The target is 30S ribosomal protein S17 from a Thermoproteota archaeon.

Target sequence: MSSAERPKYEVKVIRLERAVRTRKEVKEKVKEMLGSSVVRKFSKDAVDCPVLGKRVSFVECYVCPNFIRRFKGVVHCRGEPISSSEE

Starting minibinder sequence: SREREFLRELNAIIAEAKREKDAKKFQRKVEALFAKYIDVTAPKFFMENPDVLRRVIDTMKRLMQ

Co-folded model of the target and the binder:
């Protein structure tokens, strides 16, 4: 009964004609966890991240601490600040 | 719940892998399952259910022997 996932933001997933840039380390992490075909399947998906104020790949969004879920083409996002002392 | 459905399908794929012993087929089915349930299999789900990935990895290792 873990349903404490009320998002601050609901962000539509945008399907692009070309793959969105994803940092290599993030791509490898998701590939290791879910497989290369999953990374390829979602490689053209992006979200306009309201926390960062810029468009990021869905794969990068997937590993973000703010990622709650993707449901019916919409990302549910916690919206917490992403700043840290050394990131 | 979709989490229960995901786990049921995963268990079936693992059981099939014990009978057929085809590593590539197993890998394809697992990756298709993860994509089908992307709405449920967020990183938090894997953190709360660490045995899921462990079972997949162990099964793949056995198939590659």
């Amino acid at each position: 009964m873990s349903s404490a996932e009320r998002p601050k933001y609901e962000v539509k997933v945008i399907r692009l004609e070309r793959a969105v840039r994803t940092r290599k380390e993030v791509k490898e992490k998701v590939k290791e966890m879910l497989g290369s075909s999953v990374v390829r399947k979602f490689s053209k998906d992006a979200v306009d991240c309201p926390v960062l104020g810029k468009r990021v790949s869905f794969v990068e969004c997937y590993v973000c601490p703010n990622f709650i879920r993707r449901f019916k083409g919409v990302v549910h996002c916690r919206g917490e600040p992403i700043s840290s002392s050394e990131e | 719940s979709r989490e229960r459905e995901f786990l049921r399908e995963l268990n079936a794929i693992i059981a099939e892998a014990k009978r057929e012993k085809d590593a590539k087929k197993f890998q394809r089915k697992v990756e298709a399952l993860f994509a089908k349930y992307i709405d449920v299999t967020a990183p938090k789900f894997f953190m709360e259910n660490p045995d899921v990935l462990r079972r997949v990895i162990d099964t793949m290792k056995r198939l590659m022997q």

The structures and outcomes described here are computed predictions, plausible but not verified by measurement.

What happens when binder Thr41 is swapped to Trp? The mutant comes out far behind the starting baseline in the prediction. Thr41 sits in a loop and makes a backbone hydrogen bond to target Tyr62, whereas the mutant cannot be placed reliably on the target. The bulky indole may keep this loop from settling.

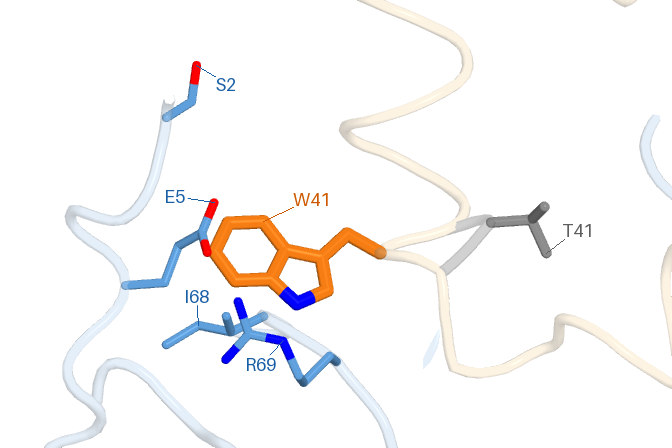
Thr41 to Trp, laid onto the earlier pose, with the old side chain gray, the new one orange, and target Ser2, Glu5, Ile68 and Arg69 blue. In every panel, a dashed line is a polar contact in that particular model; the text counts only contacts that most of the models share.

How does Ile38 to Thr, in the same binder loop, fare? It falls far behind in the prediction. Ile38 nestles against target Phe42, Phe58 and Tyr62, but with Thr the docking becomes uncertain. A smaller, polar side chain probably suits this aromatic patch poorly.

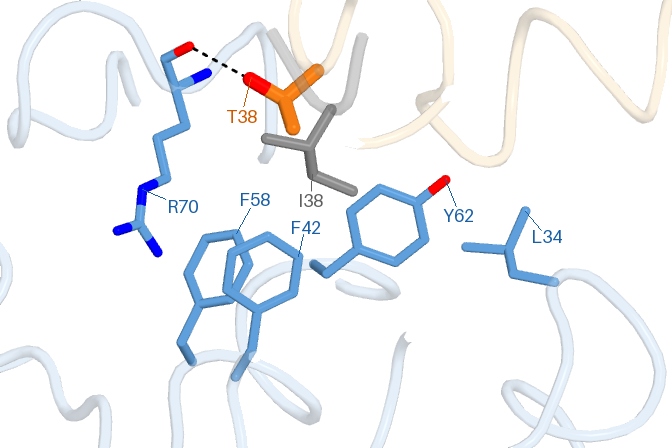
Ile38 to Thr, with target Leu34, Phe42, Phe58, Tyr62 and Arg70.

What about Leu53 to Ile, in the binder's fourth helix? This mutant comes out behind. Leu53 rests against target Met33, which Ile only grazes, perhaps because it branches closer to the backbone. A salt bridge appears between binder Lys44 and target Glu5 without making up the difference.

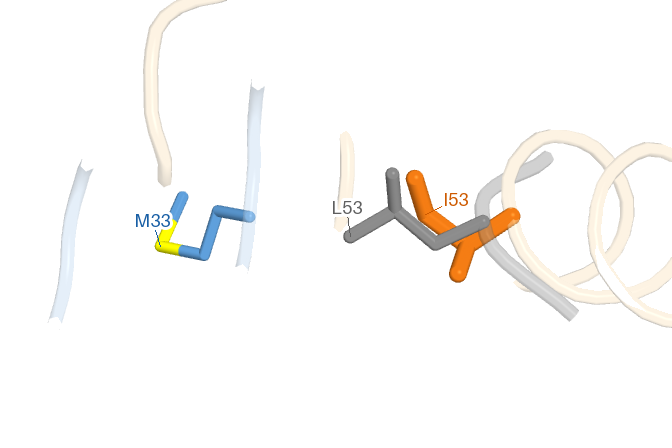
Leu53 to Ile, beside target Met33.

Does Lys44 to Arg, in the binder's third helix, change anything? The prediction puts it about level with the baseline, so Lys stays. Lys44 just brushes target Glu5, while Arg lies against target Met1 and near the positive target Arg78. Added packing and charge repulsion may cancel.

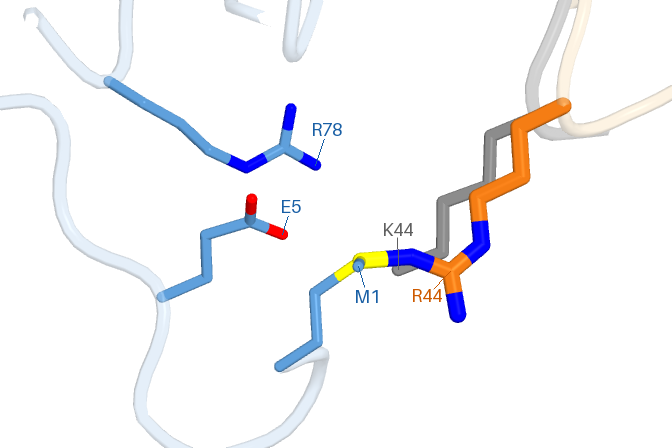
Lys44 to Arg, with target Met1, Glu5 and Arg78.

Where does Phe34 to Ile, in the binder's second helix, land? It comes out roughly even and is not kept. Phe34 contacts target Leu34, and Ile reaches target Val38 as well. Elsewhere, binder Asp39 meets target Phe71 while binder Ile38 loses target Tyr62, so gains and losses may balance.

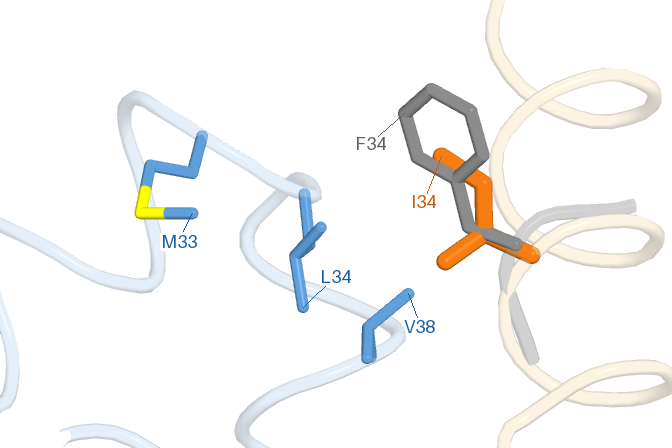
Phe34 to Ile, with target Met33, Leu34 and Val38.

What does Lys21 to Gly, in a binder loop, do? The mutant comes out far ahead in the prediction and becomes the baseline. Neither residue touches the target consistently, and binder Ile38 loses its contact with target Tyr62, so the contacts do not explain the gain. Glycine's backbone freedom might ease the turn between helices.

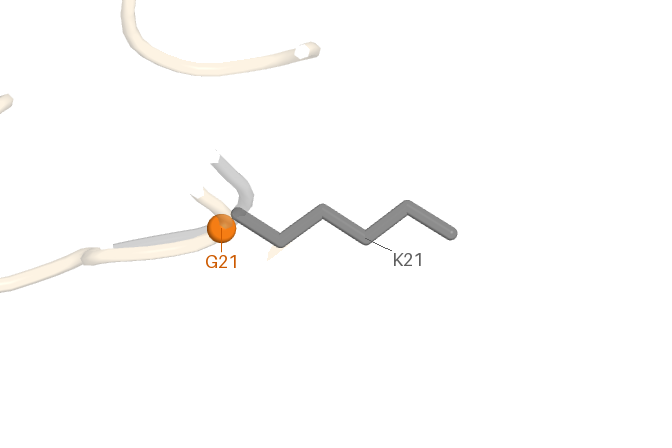
Lys21 to Gly, with no target residue near enough to draw.

With Gly21 in place, how does binder Phe34 to Val fare? It lands far behind. Phe34 leans on target Leu34, but the Val mutant has no dependable position on the target. Valine may be too short to fill the space the ring occupies.

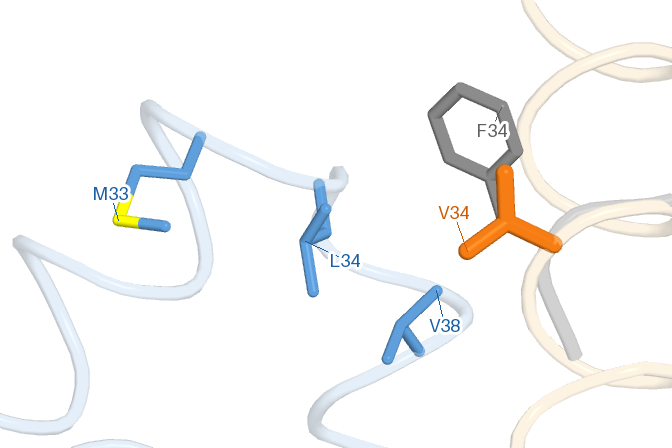
Phe34 to Val, with target Met33, Leu34 and Val38.

And binder Phe34 to Ile, now on the Gly21 baseline? This time the swap comes out far behind. The packing of Phe against target Leu34 gives way to an uncertain docking. Since the same swap is neutral alongside Lys21, size alone cannot be the reason, and tolerance for Ile appears to depend on the rest of the binder.

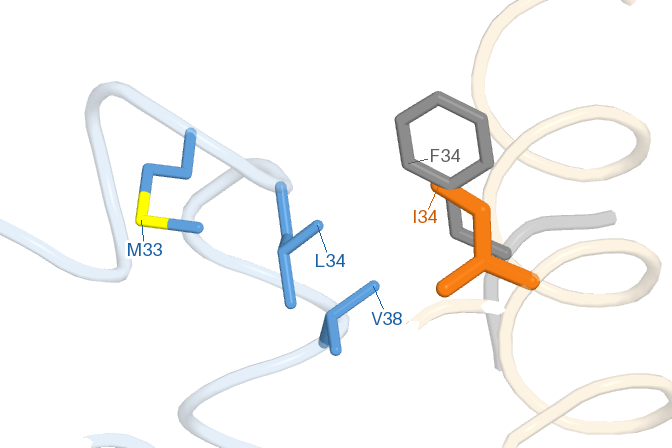
Phe34 to Ile, shown near target Met33, Leu34 and Val38.

What follows from Ala42 to Ser, in the loop before the binder's third helix? The prediction places it far behind. Ala42 sits against target Phe67, while Ser only skims that ring and target Tyr62. Putting a hydroxyl on the small nonpolar side chain probably spoils its fit to these aromatics.

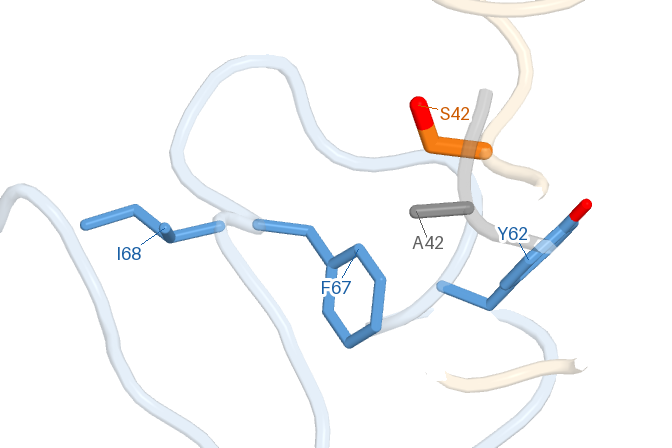
Ala42 to Ser, with target Tyr62, Phe67 and Ile68.

How about Glu31 to Leu, in the binder's second helix? This mutant trails far behind the baseline. Glu31 lies against target Gly35 and hydrogen bonds to both the backbone and side chain of target Ser37. Leucine's side chain cannot form those bonds, which may be why no reliable complex emerges.

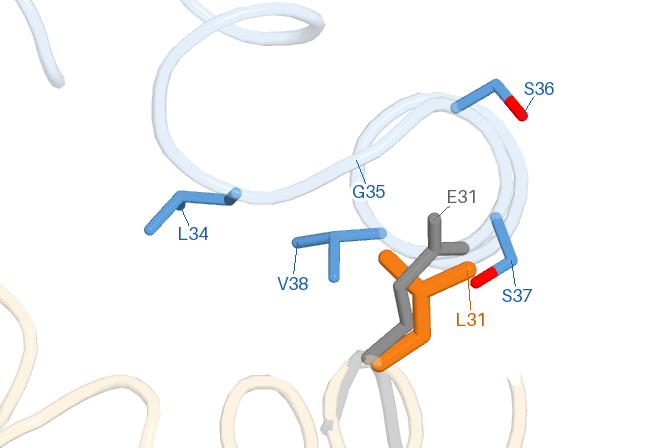
Glu31 to Leu, laid onto the earlier pose, with target Leu34 through Val38.

What if binder Ala42 is swapped to Thr? The mutant comes out ahead in the prediction, and Thr42 joins Gly21 in the baseline. Thr keeps alanine's contact with target Phe67 and adds target Arg69, while binder Ala35 picks up target Val38. Ser also carries a hydroxyl, so threonine's extra methyl group is the likelier source of the benefit.

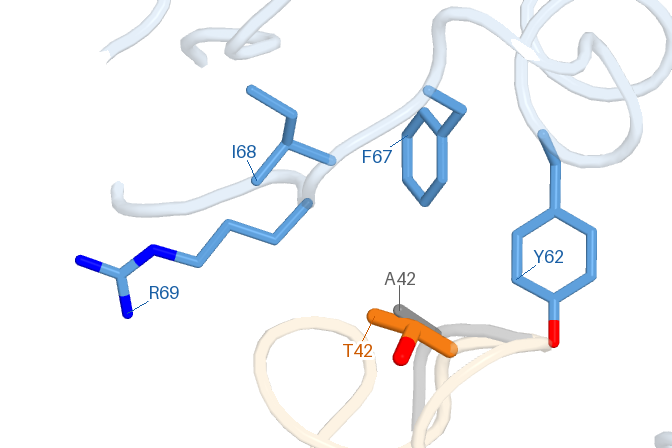
Ala42 to Thr, with target Tyr62, Phe67, Ile68 and Arg69.

How does the binder's second helix respond to Ala35 to Asp? The mutant drops far behind. Ala35 tucks against target Val38, Lys41 and Phe42, whereas Asp leaves the binder's placement in doubt. Despite the nearby lysine, burying a carboxylate in this snug, largely nonpolar spot is probably costly.

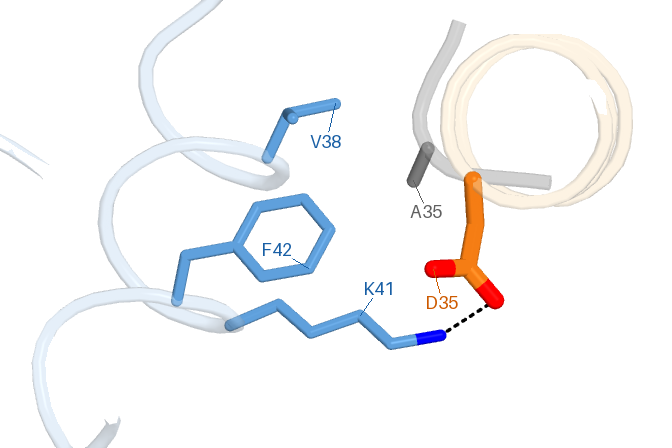
Ala35 to Asp, with target Val38, Lys41 and Phe42.

What comes of Pro43 to Glu, at the start of the binder's third helix? It comes out far behind in the prediction. Pro43 touches target Met33, Tyr62 and Phe67. Glu keeps Met33 and forms a salt bridge with target Lys29, but gives up the aromatic rings. Binder Ala35 also loses target Val38, and binder Thr42 loses target Arg69. The charge pair seems a poor trade for that packing.

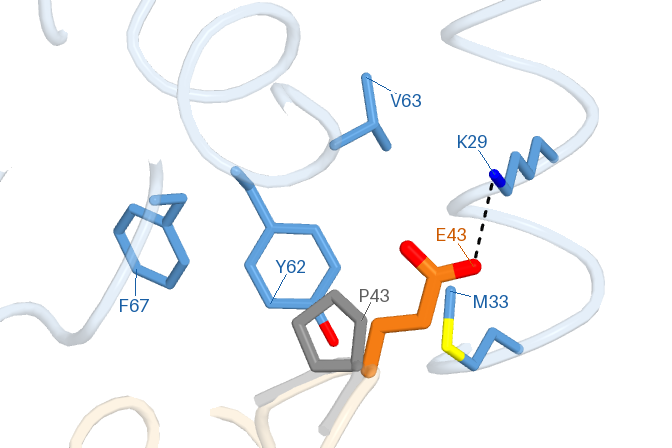
Pro43 to Glu, with target Lys29, Met33, Tyr62, Val63 and Phe67.

With Thr42 present, where does binder Glu31 to Leu stand? Again it is far behind the baseline. Glu31 still hydrogen bonds to target Ser37, and the Leu mutant again lacks a convincing docking. The added packing at Thr42 apparently cannot replace this polar anchor.

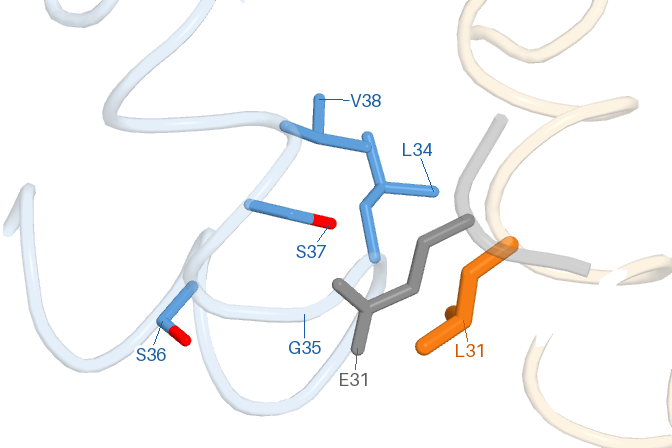
Glu31 to Leu, with target Leu34, Gly35, Ser36, Ser37 and Val38.

What is the effect of Ile57 to Lys, in the binder's fourth helix? The mutant moves ahead in the prediction, so the baseline now carries Gly21, Thr42 and Lys57. Neither Ile nor Lys makes lasting contact with the target, leaving the gain unexplained by the interface. Lysine may suit the helix or the surrounding water better.

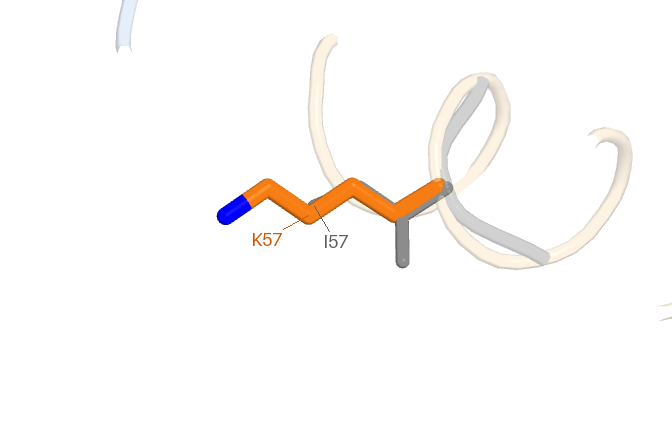
Ile57 to Lys, with no target residue close enough to show.

How does binder Glu31 to Ile compare? It ends up far behind. Glu31 meets target Gly35 and Ser37, but with Ile no trustworthy arrangement is found. As with Leu, the likely cause is a hydrocarbon side chain facing groups that need a hydrogen-bond partner.

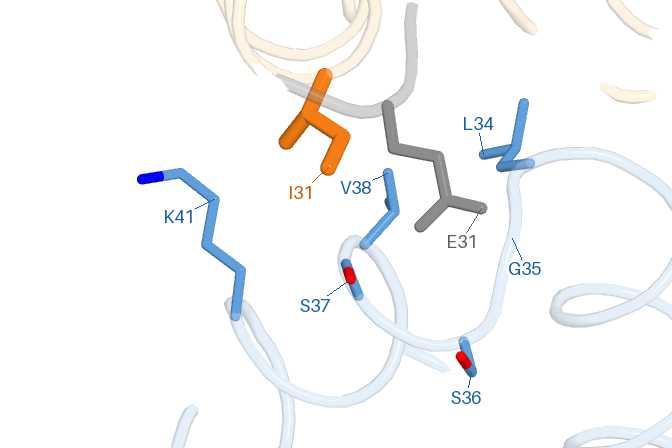
Glu31 to Ile, with target Leu34 through Val38, and Lys41.

What does binder Ile38 to Val bring? The prediction leaves this mutant far behind. Val keeps isoleucine's contacts with target Phe42 and Phe58 and even adds target Arg70, so the contacts alone do not account for the drop. Val and Thr are both shorter than Ile, suggesting that this patch needs to be filled more fully.

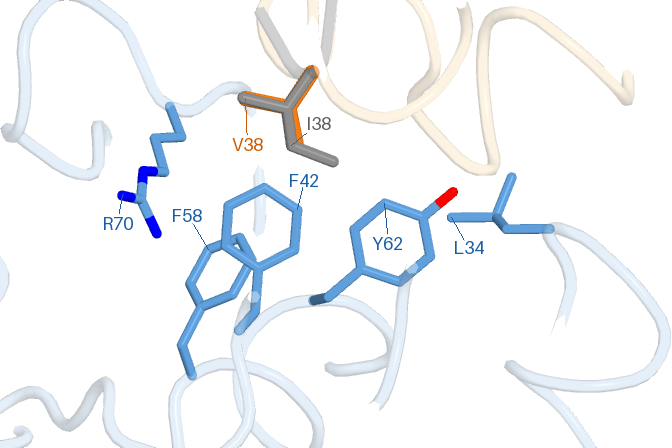
Ile38 to Val, with target Leu34, Phe42, Phe58, Tyr62 and Arg70.

What happens with Glu48 to Val, in the binder's third helix? It comes out far behind the baseline. Glu48 makes only glancing contact with target Met1, hardly enough to explain why the mutant's docking becomes unreliable. Valine is a poor helix former and may unsettle this segment.

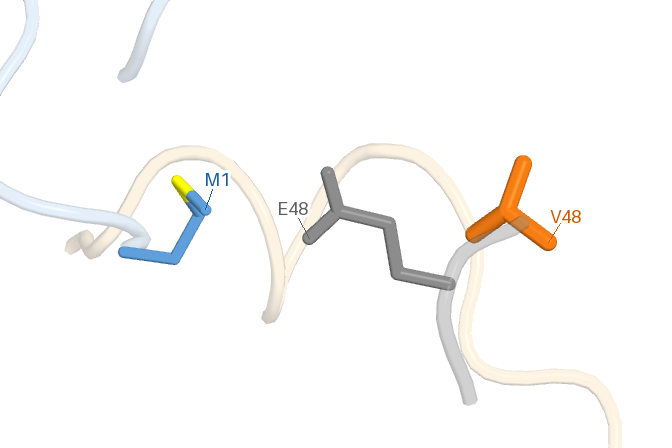
Glu48 to Val, laid onto the earlier pose, with target Met1.

The best design overall combines Lys21 to Gly, Ala42 to Thr and Ile57 to Lys. It comes out far ahead of the start in the prediction, and its interface is modelled with confidence.

Final sequence: SREREFLRELNAIIAEAKREGDAKKFQRKVEALFAKYIDVTTPKFFMENPDVLRRVKDTMKRLMQ

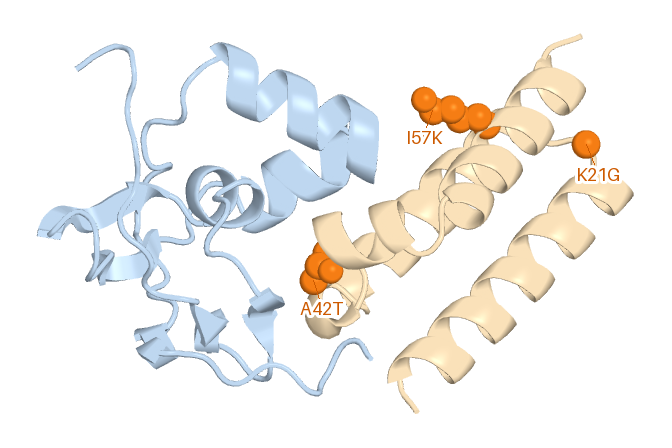
The whole final complex, with the target pale blue, the binder pale orange and the side chains that differ from the start as orange spheres.

Against this target, the predictions favor a polar anchor beside closely fitted nonpolar packing. The anchor is binder Glu31, hydrogen bonded to target Ser37. Next to it, they favor a large Phe at binder position 34 against target Leu34, a small Ala at 35 beside target Lys41, and the full length of Ile at 38 against target Phe42 and Phe58.

Further along, they favor binder Thr41, with its backbone bond to target Tyr62, Thr42 against target Phe67 and Arg69, and Pro43 against target Tyr62 and Phe67. Binder Asp39 on target Phe71 and binder Phe46 on target Met33 and Leu34 complete the packing, though no swap tests them. Away from the interface, Gly21 and Lys57 are preferred in the binder.

The binder swaps to avoid, by these predictions, are Leu or Ile at 31, smaller branched residues at 34, Asp at 35, shorter side chains at 38, Trp at 41, Ser at 42, Glu at 43, Val at 48 and, less severely, Ile at 53. Where a salt bridge appears at the cost of packing, the predictions favor keeping the packing.